Nanobody mutations against a phage helix-turn-helix protein

The surface covered by this nanobody is largely helical, with exposed tryptophans, methionines and tyrosines bordered by acidic side chains. It belongs to a helix-turn-helix domain containing protein from an uncultured Caudovirales phage.

Target: MSARARATDPWTSMDAAMRVATQPLKSRILYLFEEHRYPLTDEQLIALYRKQAISYRWSLASDSGIRSRRSELVDEGELIDTGRTELTVSGRHTTLWGLPWLLS

Starting nanobody: QVQLQESGGGLVQAGGSLRLSCAASGRIEDLSVVAWFRQTPGKEREFVAAILIKSGSTLYADSVKGRLTISRGNAKNTVSLQMNVLKPDDTAVYYCAAREITPRYVKSYWGQGTQVTVSS

The two are predicted to dock like this:
Amino acid sequence: MSARARATDPWTSMDAAMRVATQPLKSRILYLFEEHRYPLTDEQLIALYRKQAISYRWSLASDSGIRSRRSELVDEGELIDTGRTELTVSGRHTTLWGLPWLLS
Amino acid sequence: QVQLQESGGGLVQAGGSLRLSCAASGRIEDLSVVAWFRQTPGKEREFVAAILIKSGSTLYADSVKGRLTISRGNAKNTVSLQMNVLKPDDTAVYYCAAREITPRYVKSYWGQGTQVTVSS
């Protein structure tokens, strides 16, 4: 089968997600996507993390740390590029990320 | 730790129906998603269907859309897979899987599988 890659296929992503090992910041990020139930841009995720870290007494995380863990979660199939974007205040499109099973 | 036990597999004629059940040893409300996968000998495991526990939303593989239905089961802490208009290609071992997401950890659970055989 020389068909194109299925990296963004919901079925492939769902299978990969069932195997992810725990890492604290990654677990918290996934938890936030689960509780929010809608896709998030990185800026929205960072803002949500800051808010919930105060409420839940989580350790602080830098903006870059959150972006890096989100990127790793995408590489691992735990989060996917939804194919949707949102406009920033500057009018640029930014990616909406999401849990694989919330996008169908 | 959560244990998953599948039941309801068996032999059925093409065009027939079968209902699989997945029983969780703990509270199903603690799980984010429960899913069914299937595997035939010599092939990779493939996704069949999933239900998001908190919302009730469902997701299906294209190959089973319209024929299979995943839902919360009638019994406590169960998820059911109703399988209609079965085809020989649906023959496989069906696995229940679940995922638990908390701020401290993410864990996945798998059942041992139940055989479904569809004869022509």

Residues are numbered sequentially along each chain, without an antibody numbering scheme. Every structure and binding outcome here is a computed prediction, with no measurement behind it. Each mutant is made from the incumbent, the best design so far, and compared with it.

Mutant 1. The binder receives V33→W in CDR1 and R104→Y in CDR3. V33 rests against target W101, while R104 only grazes target T22 and S27. The modeled complex suggests that the pair tightens binding. The new tryptophan spans target M14, M18 and W101, and the tyrosine meets target Y56. Binder P103 also gains contact with target Y56 and a backbone hydrogen bond to target W58, though a few contacts elsewhere lapse. The rings probably cover more nonpolar surface, but their contributions cannot be separated. Both mutations are carried forward.

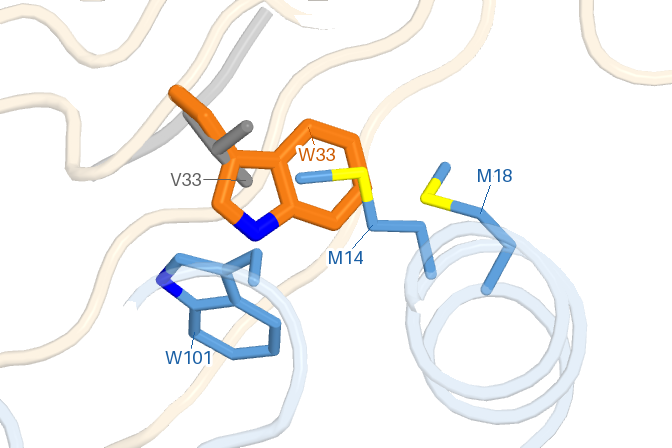
V33→W beside target M14, M18 and W101, with the old side chain gray, the new one orange and target residues blue. In every panel, a dashed line is a polar contact in that particular model; the discussion ignores those that don't recur across predictions.

Mutant 2. S32→N alters a CDR1 serine that hydrogen-bonds to target E34, and I101→T alters a CDR3 isoleucine lying against target Y31 and E34. Under this variant, the interaction is predicted to be essentially unaffected. The asparagine touches target E34 without the hydrogen bond, and the threonine keeps both of isoleucine's partners. These modest changes seem to cover much the same surface, and the incumbent stays.

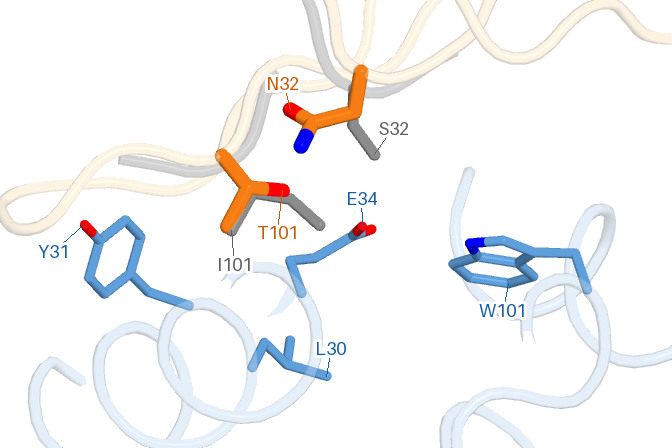
I101→T and S32→N near target L30, Y31, E34 and W101.

Mutant 3. S32→D changes the same serine, and P103→A removes the CDR3 proline that sits against target Y31 and Y56. Once these mutations are made, the predicted interaction is severely undermined. No reliable binding arrangement emerges. Aspartate would put a negative charge beside target E34, and alanine would loosen the loop, so either could be responsible.

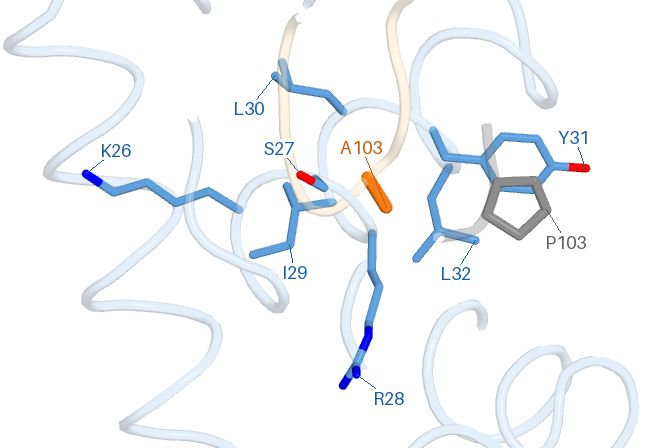
P103→A overlaid on the incumbent's pose, beside target residues K26 through L32.

Mutant 4. I101→F and T102→I change adjacent CDR3 residues. The isoleucine contacts target Y31 and E34, whereas the threonine only brushes target S27 and Y31. Modeling suggests that the pair greatly loosens binding. The nanobody cannot be placed with confidence, so there are no new contacts to interpret. Both side chains grow and the threonine hydroxyl disappears, but the loss cannot be assigned to either position.

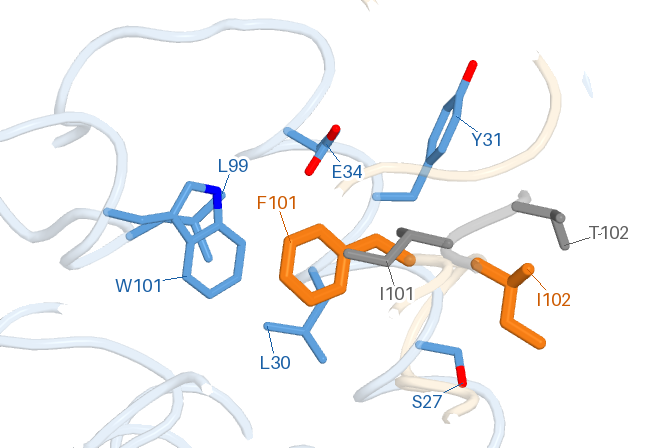
I101→F and T102→I overlaid on the incumbent's pose, near target S27, L30, Y31, E34 and W101.

Mutant 5. S55→G trims a CDR2 serine that scarcely reaches target R37. R99→D replaces a CDR3 arginine that forms a salt bridge with target E78 and lies against target A17, hydrogen-bonding to its backbone. With these mutations, the interaction is expected to be strongly disfavored. The model finds no dependable pose. Charge reversal near target E78 is the likelier cause, although the glycine is not tested separately.

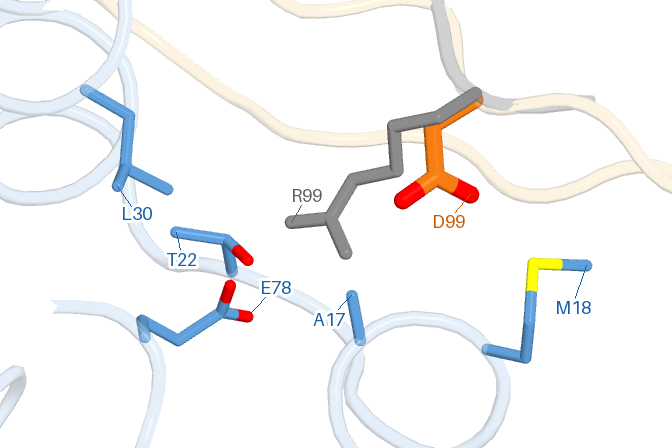
R99→D overlaid on the incumbent's pose, among target A17, M18, T22, L30 and E78.

Mutant 6. P103→G, on its own, removes the ring that meets target Y31 and Y56, at the position whose backbone hydrogen-bonds to target W58. Once it is made, the computed interaction is drastically weakened. The placement of the binder becomes uncertain. Glycine has the same backbone carbonyl available, so the proline probably matters for its rigidity and its fit against aromatic rings. Alanine in mutant 3 lacks that ring too.

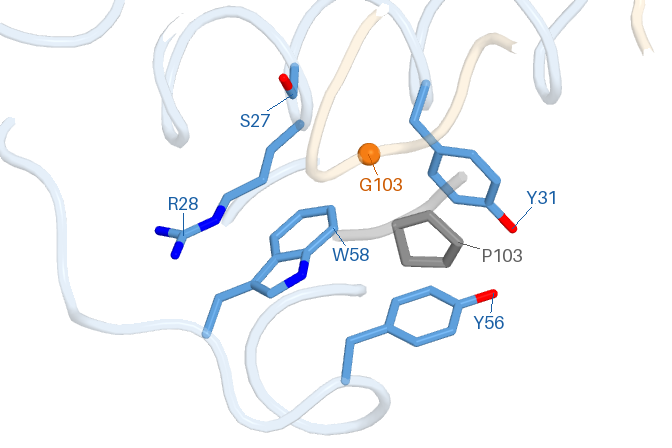
P103→G overlaid on the incumbent's pose, near target S27, R28, Y31, Y56 and W58.

Mutant 7. A50→K and L52→T both fall in CDR2, where the alanine touches target M14 and the leucine touches target W101. The modeled complex points to much looser binding. The nanobody adopts a different pose, with the lysine against target W101 and the threonine making no consistent contact. A long, charged side chain may not fit where alanine sits, and threonine offers less nonpolar surface than leucine. Either might displace the binder.

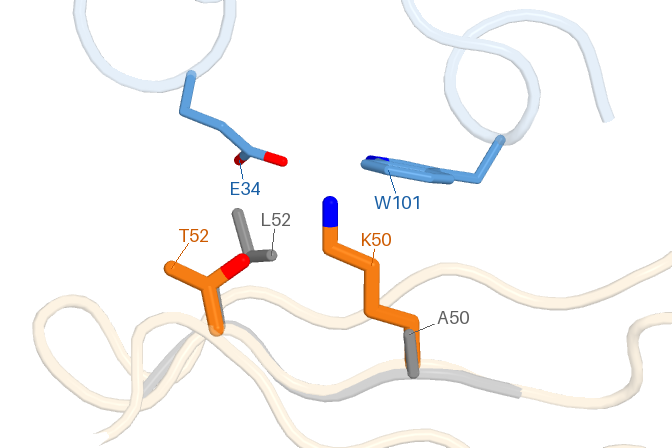
A50→K and L52→T near target E34 and W101, with the incumbent overlaid on the mutant's pose.

Mutant 8. I101→Y returns to the CDR3 isoleucine that contacts target Y31 and E34. Under this variant, the interaction is predicted to be favored. The tyrosine keeps both partners and adds target L30 and W101, although binder K54 loses its salt bridge with target E35. The longer side chain appears to bridge two parts of the site. Since a similar ring fits here, the result for phenylalanine in mutant 4 may reflect its missing hydroxyl or the accompanying T102→I. This mutant becomes the incumbent.

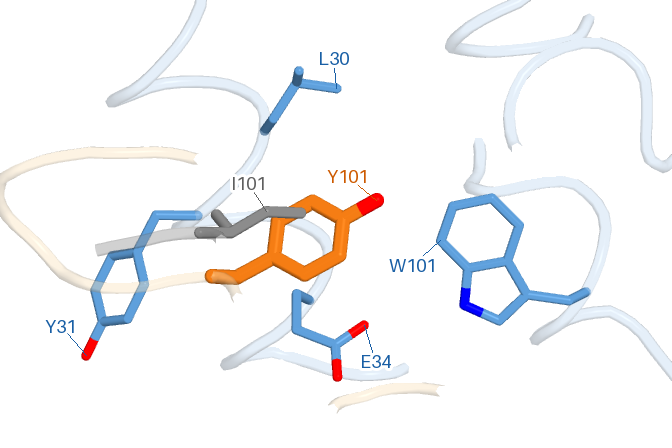
I101→Y among target L30, Y31, E34 and W101.

Mutant 9. L52→W enlarges the CDR2 leucine that rests on target W101. With this mutation in place, the predicted interaction is badly undermined. The new ring still touches target W101, but binder Y101 no longer does. The extra bulk may disturb the way several binder residues share that target tryptophan, though one lost contact hardly explains so large a drop.

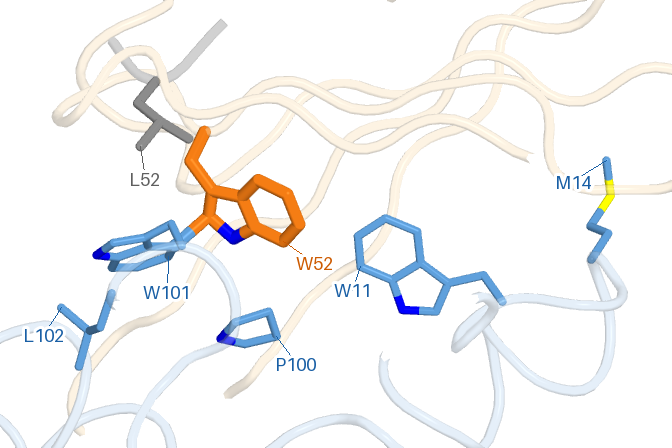
L52→W near target W11, M14, P100, W101 and L102.

Mutant 10. T102→Y changes a CDR3 threonine that has only a glancing contact with target Y31. The model suggests that this loosens binding substantially. The pose changes, and the tyrosine finds no stable partner. Contacts do not explain the size of the effect. The threonine may help shape the loop, which would also fit its replacement by isoleucine in mutant 4.

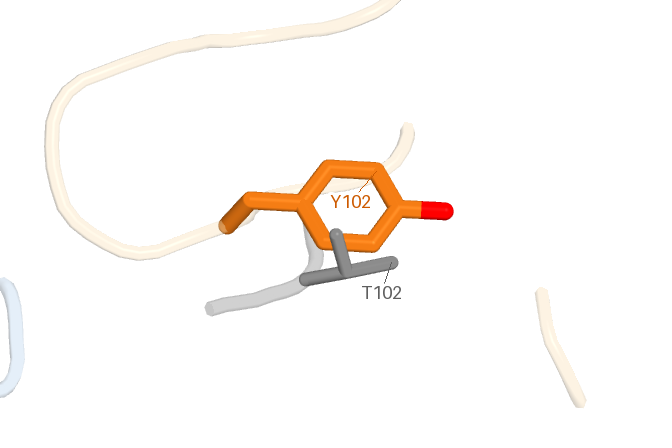
T102→Y with the incumbent overlaid on the mutant's pose and no target residue near enough to draw.

Mutant 11. L59→Q puts an amide in place of a CDR2 leucine that contacts target M14. Under this variant, the computed interaction is favored. The glutamine lies against target W11 and hydrogen-bonds to it, to target S104 and to the backbone of target W101. Binder W33 and F37 also gain contact with target W11, and binder S32 settles against target E34, while binder A50 leaves target M14. Glutamine probably satisfies polar groups that leucine cannot, and the mutation is carried forward.

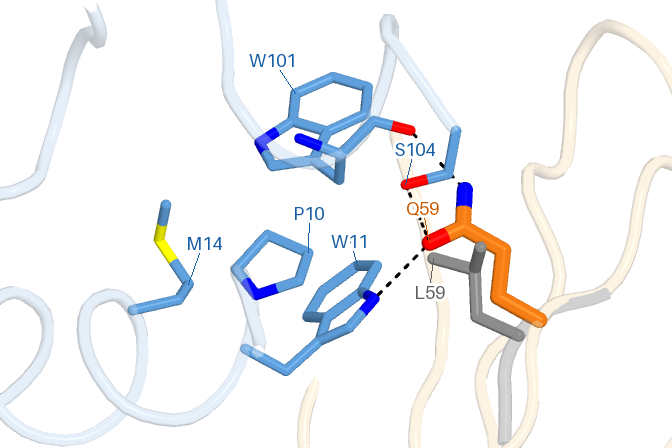
L59→Q among target P10, W11, M14, W101 and S104.

Mutant 12. R99→F replaces the CDR3 arginine, which now lies along target M14 and M18 and still pairs with target E78. Once it is made, the interaction is expected to be much weaker. The binder takes another pose, with the phenylalanine against target W101. Arginine seems to do two jobs, covering the methionines with its hydrocarbon stem and reaching the glutamate with its charged tip. Neither phenylalanine nor the aspartate of mutant 5 can do both.

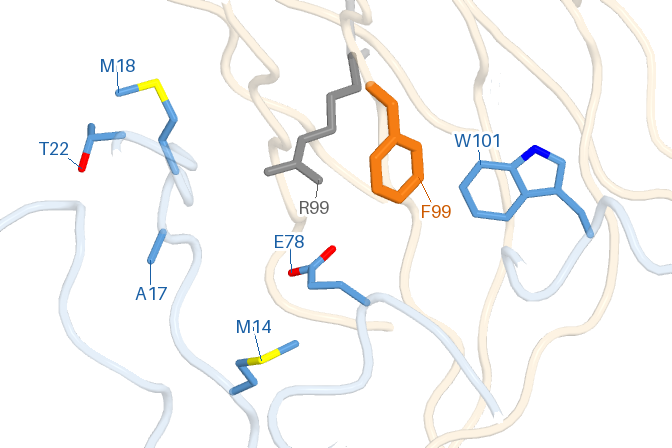
R99→F near target M14, A17, M18, T22, E78 and W101.

Mutant 13. S108→N lengthens a CDR3 serine that touches target M18. The modeled complex suggests that this loosens binding. The asparagine keeps the contact and adds a hydrogen bond to the backbone of target M18. However, framework R45 of the binder loses its salt bridge with target D15, along with an unfavorable approach to target R19, and binder S32 no longer rests against target E34. The larger side chain may nudge the binder enough to cost more than the new bond provides.

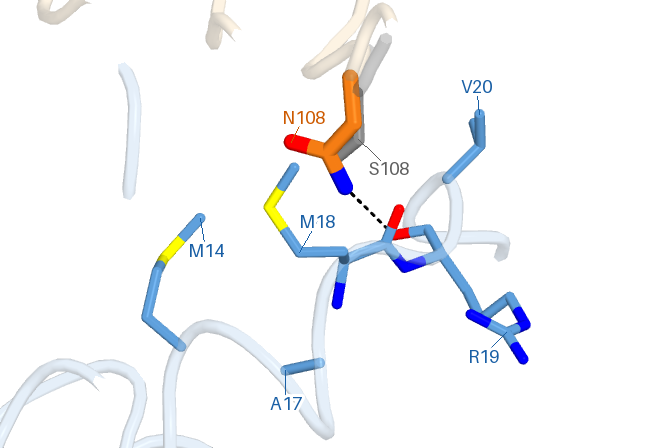
S108→N near target M14, A17, M18, R19 and V20.

Mutant 14. W33→L shrinks the CDR1 residue that spans target W11, M14, M18 and W101, and R99→W replaces the arginine paired with target E78. Under this variant, the interaction is predicted to be heavily disfavored. No trustworthy complex results. Leucine probably covers less of the nonpolar patch, and tryptophan cannot form the salt bridge, but their separate costs are unknown.

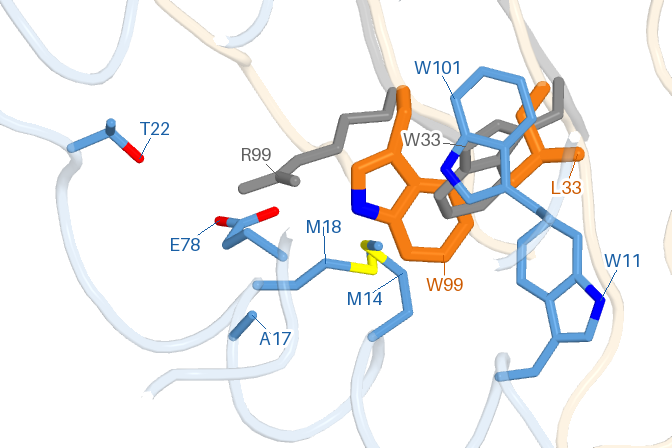
W33→L and R99→W overlaid on the incumbent's pose, near target W11, M14, M18, E78 and W101.

Mutant 15. Y101→D and Y109→E exchange two binder tyrosines for acids. The first contacts target L30, Y31, E34 and W101, and the second just skims target M18. Once both are made, the computed interaction is greatly undermined. The model settles on no convincing orientation. Aspartate would remove a well-packed ring and bring negative charge near target E34, a plausible cause, though the glutamate may contribute.

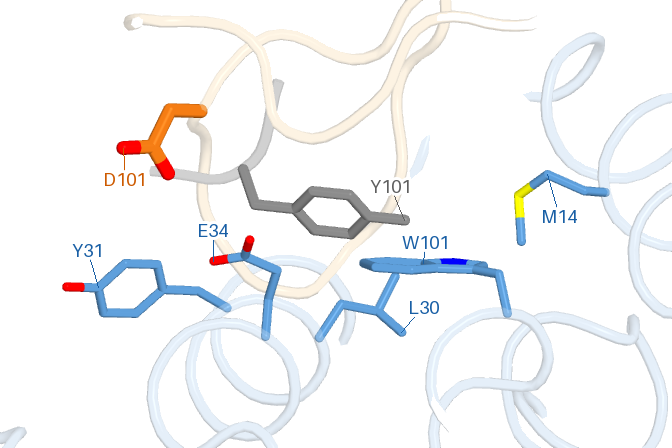
Y101→D overlaid on the incumbent's pose, near target M14, L30, Y31, E34 and W101.

Mutant 16. R99→T shortens the arginine that meets target M14, M18 and E78, while S108→L enlarges the serine beside target M18. Modeling suggests far looser binding. The pose shifts, leaving the threonine without a lasting contact, although the leucine still touches target M18. Binder W33 loses target M18, and binder F37 and R45 both lose target D15. This fits the earlier signs that binder position 99 needs arginine and position 108 has little spare room, without isolating either.

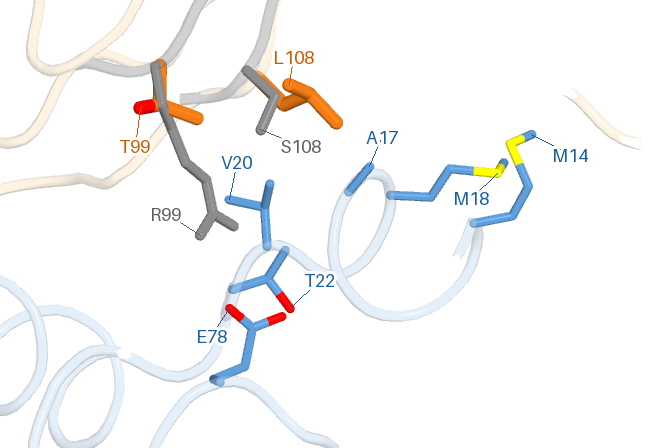
R99→T and S108→L near target M14, A17, M18, V20, T22 and E78.

Mutant 17. V106→L adds one carbon to a CDR3 valine nestled against target S27 and L30. Under this variant, the interaction is expected to be sharply disfavored. No pose is modeled with confidence, so the cause is uncertain. Leucine may be too long for the space, or valine's branching near the backbone may help hold the loop's shape.

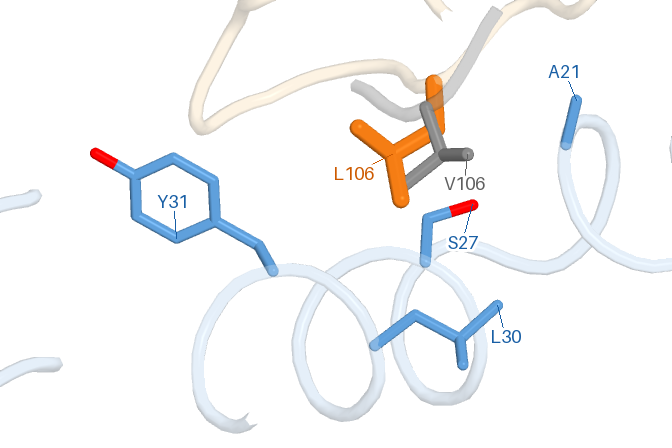
V106→L overlaid on the incumbent's pose, near target A21, S27, L30 and Y31.

The best design overall is mutant 11, which carries V33→W, L59→Q, I101→Y and R104→Y. It is predicted to bind far better than the starting nanobody, with a confidently modeled interface.

Final nanobody: QVQLQESGGGLVQAGGSLRLSCAASGRIEDLSWVAWFRQTPGKEREFVAAILIKSGSTQYADSVKGRLTISRGNAKNTVSLQMNVLKPDDTAVYYCAAREYTPYYVKSYWGQGTQVTVSS

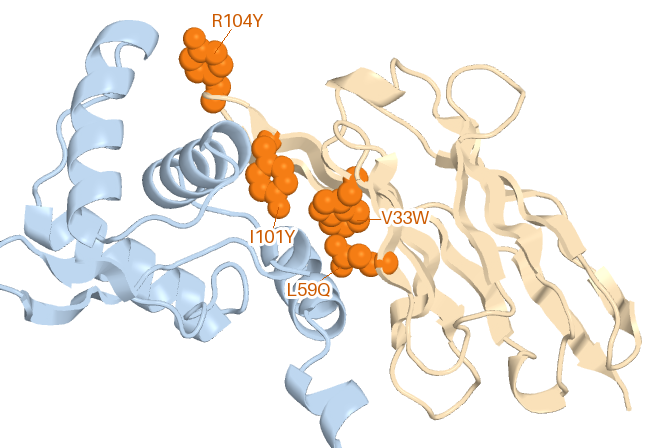
The final complex, with the target pale blue, the binder pale orange and side chains that differ from the start as orange spheres.

The predictions favor a binder that covers the nonpolar patch of target W11, M14, M18 and W101. Binder W33 spans all four, supported by A50, L52 and framework F37, F47 and W110. At the patch's edge, they favor glutamine at binder position 59, which hydrogen-bonds to target W11, S104 and the W101 backbone. Around target L30, Y31 and Y56, they favor tyrosine at binder 101, proline at 103 and a compact valine at 106. Tyrosine at binder 104 is retained, but has no evidence independent of W33.

The target's acids call for positive or polar partners. Binder R99 pairs with target E78, and every mutant lacking it is predicted to bind far worse. Binder R45 pairs with target D15, while binder K54 and S32 meet target E34.

The predictions argue against extra bulk at binder 52, 102, 106 and 108, and against removing the proline at 103. They also discourage acids facing target E34 or E78, although that evidence comes only from double mutants.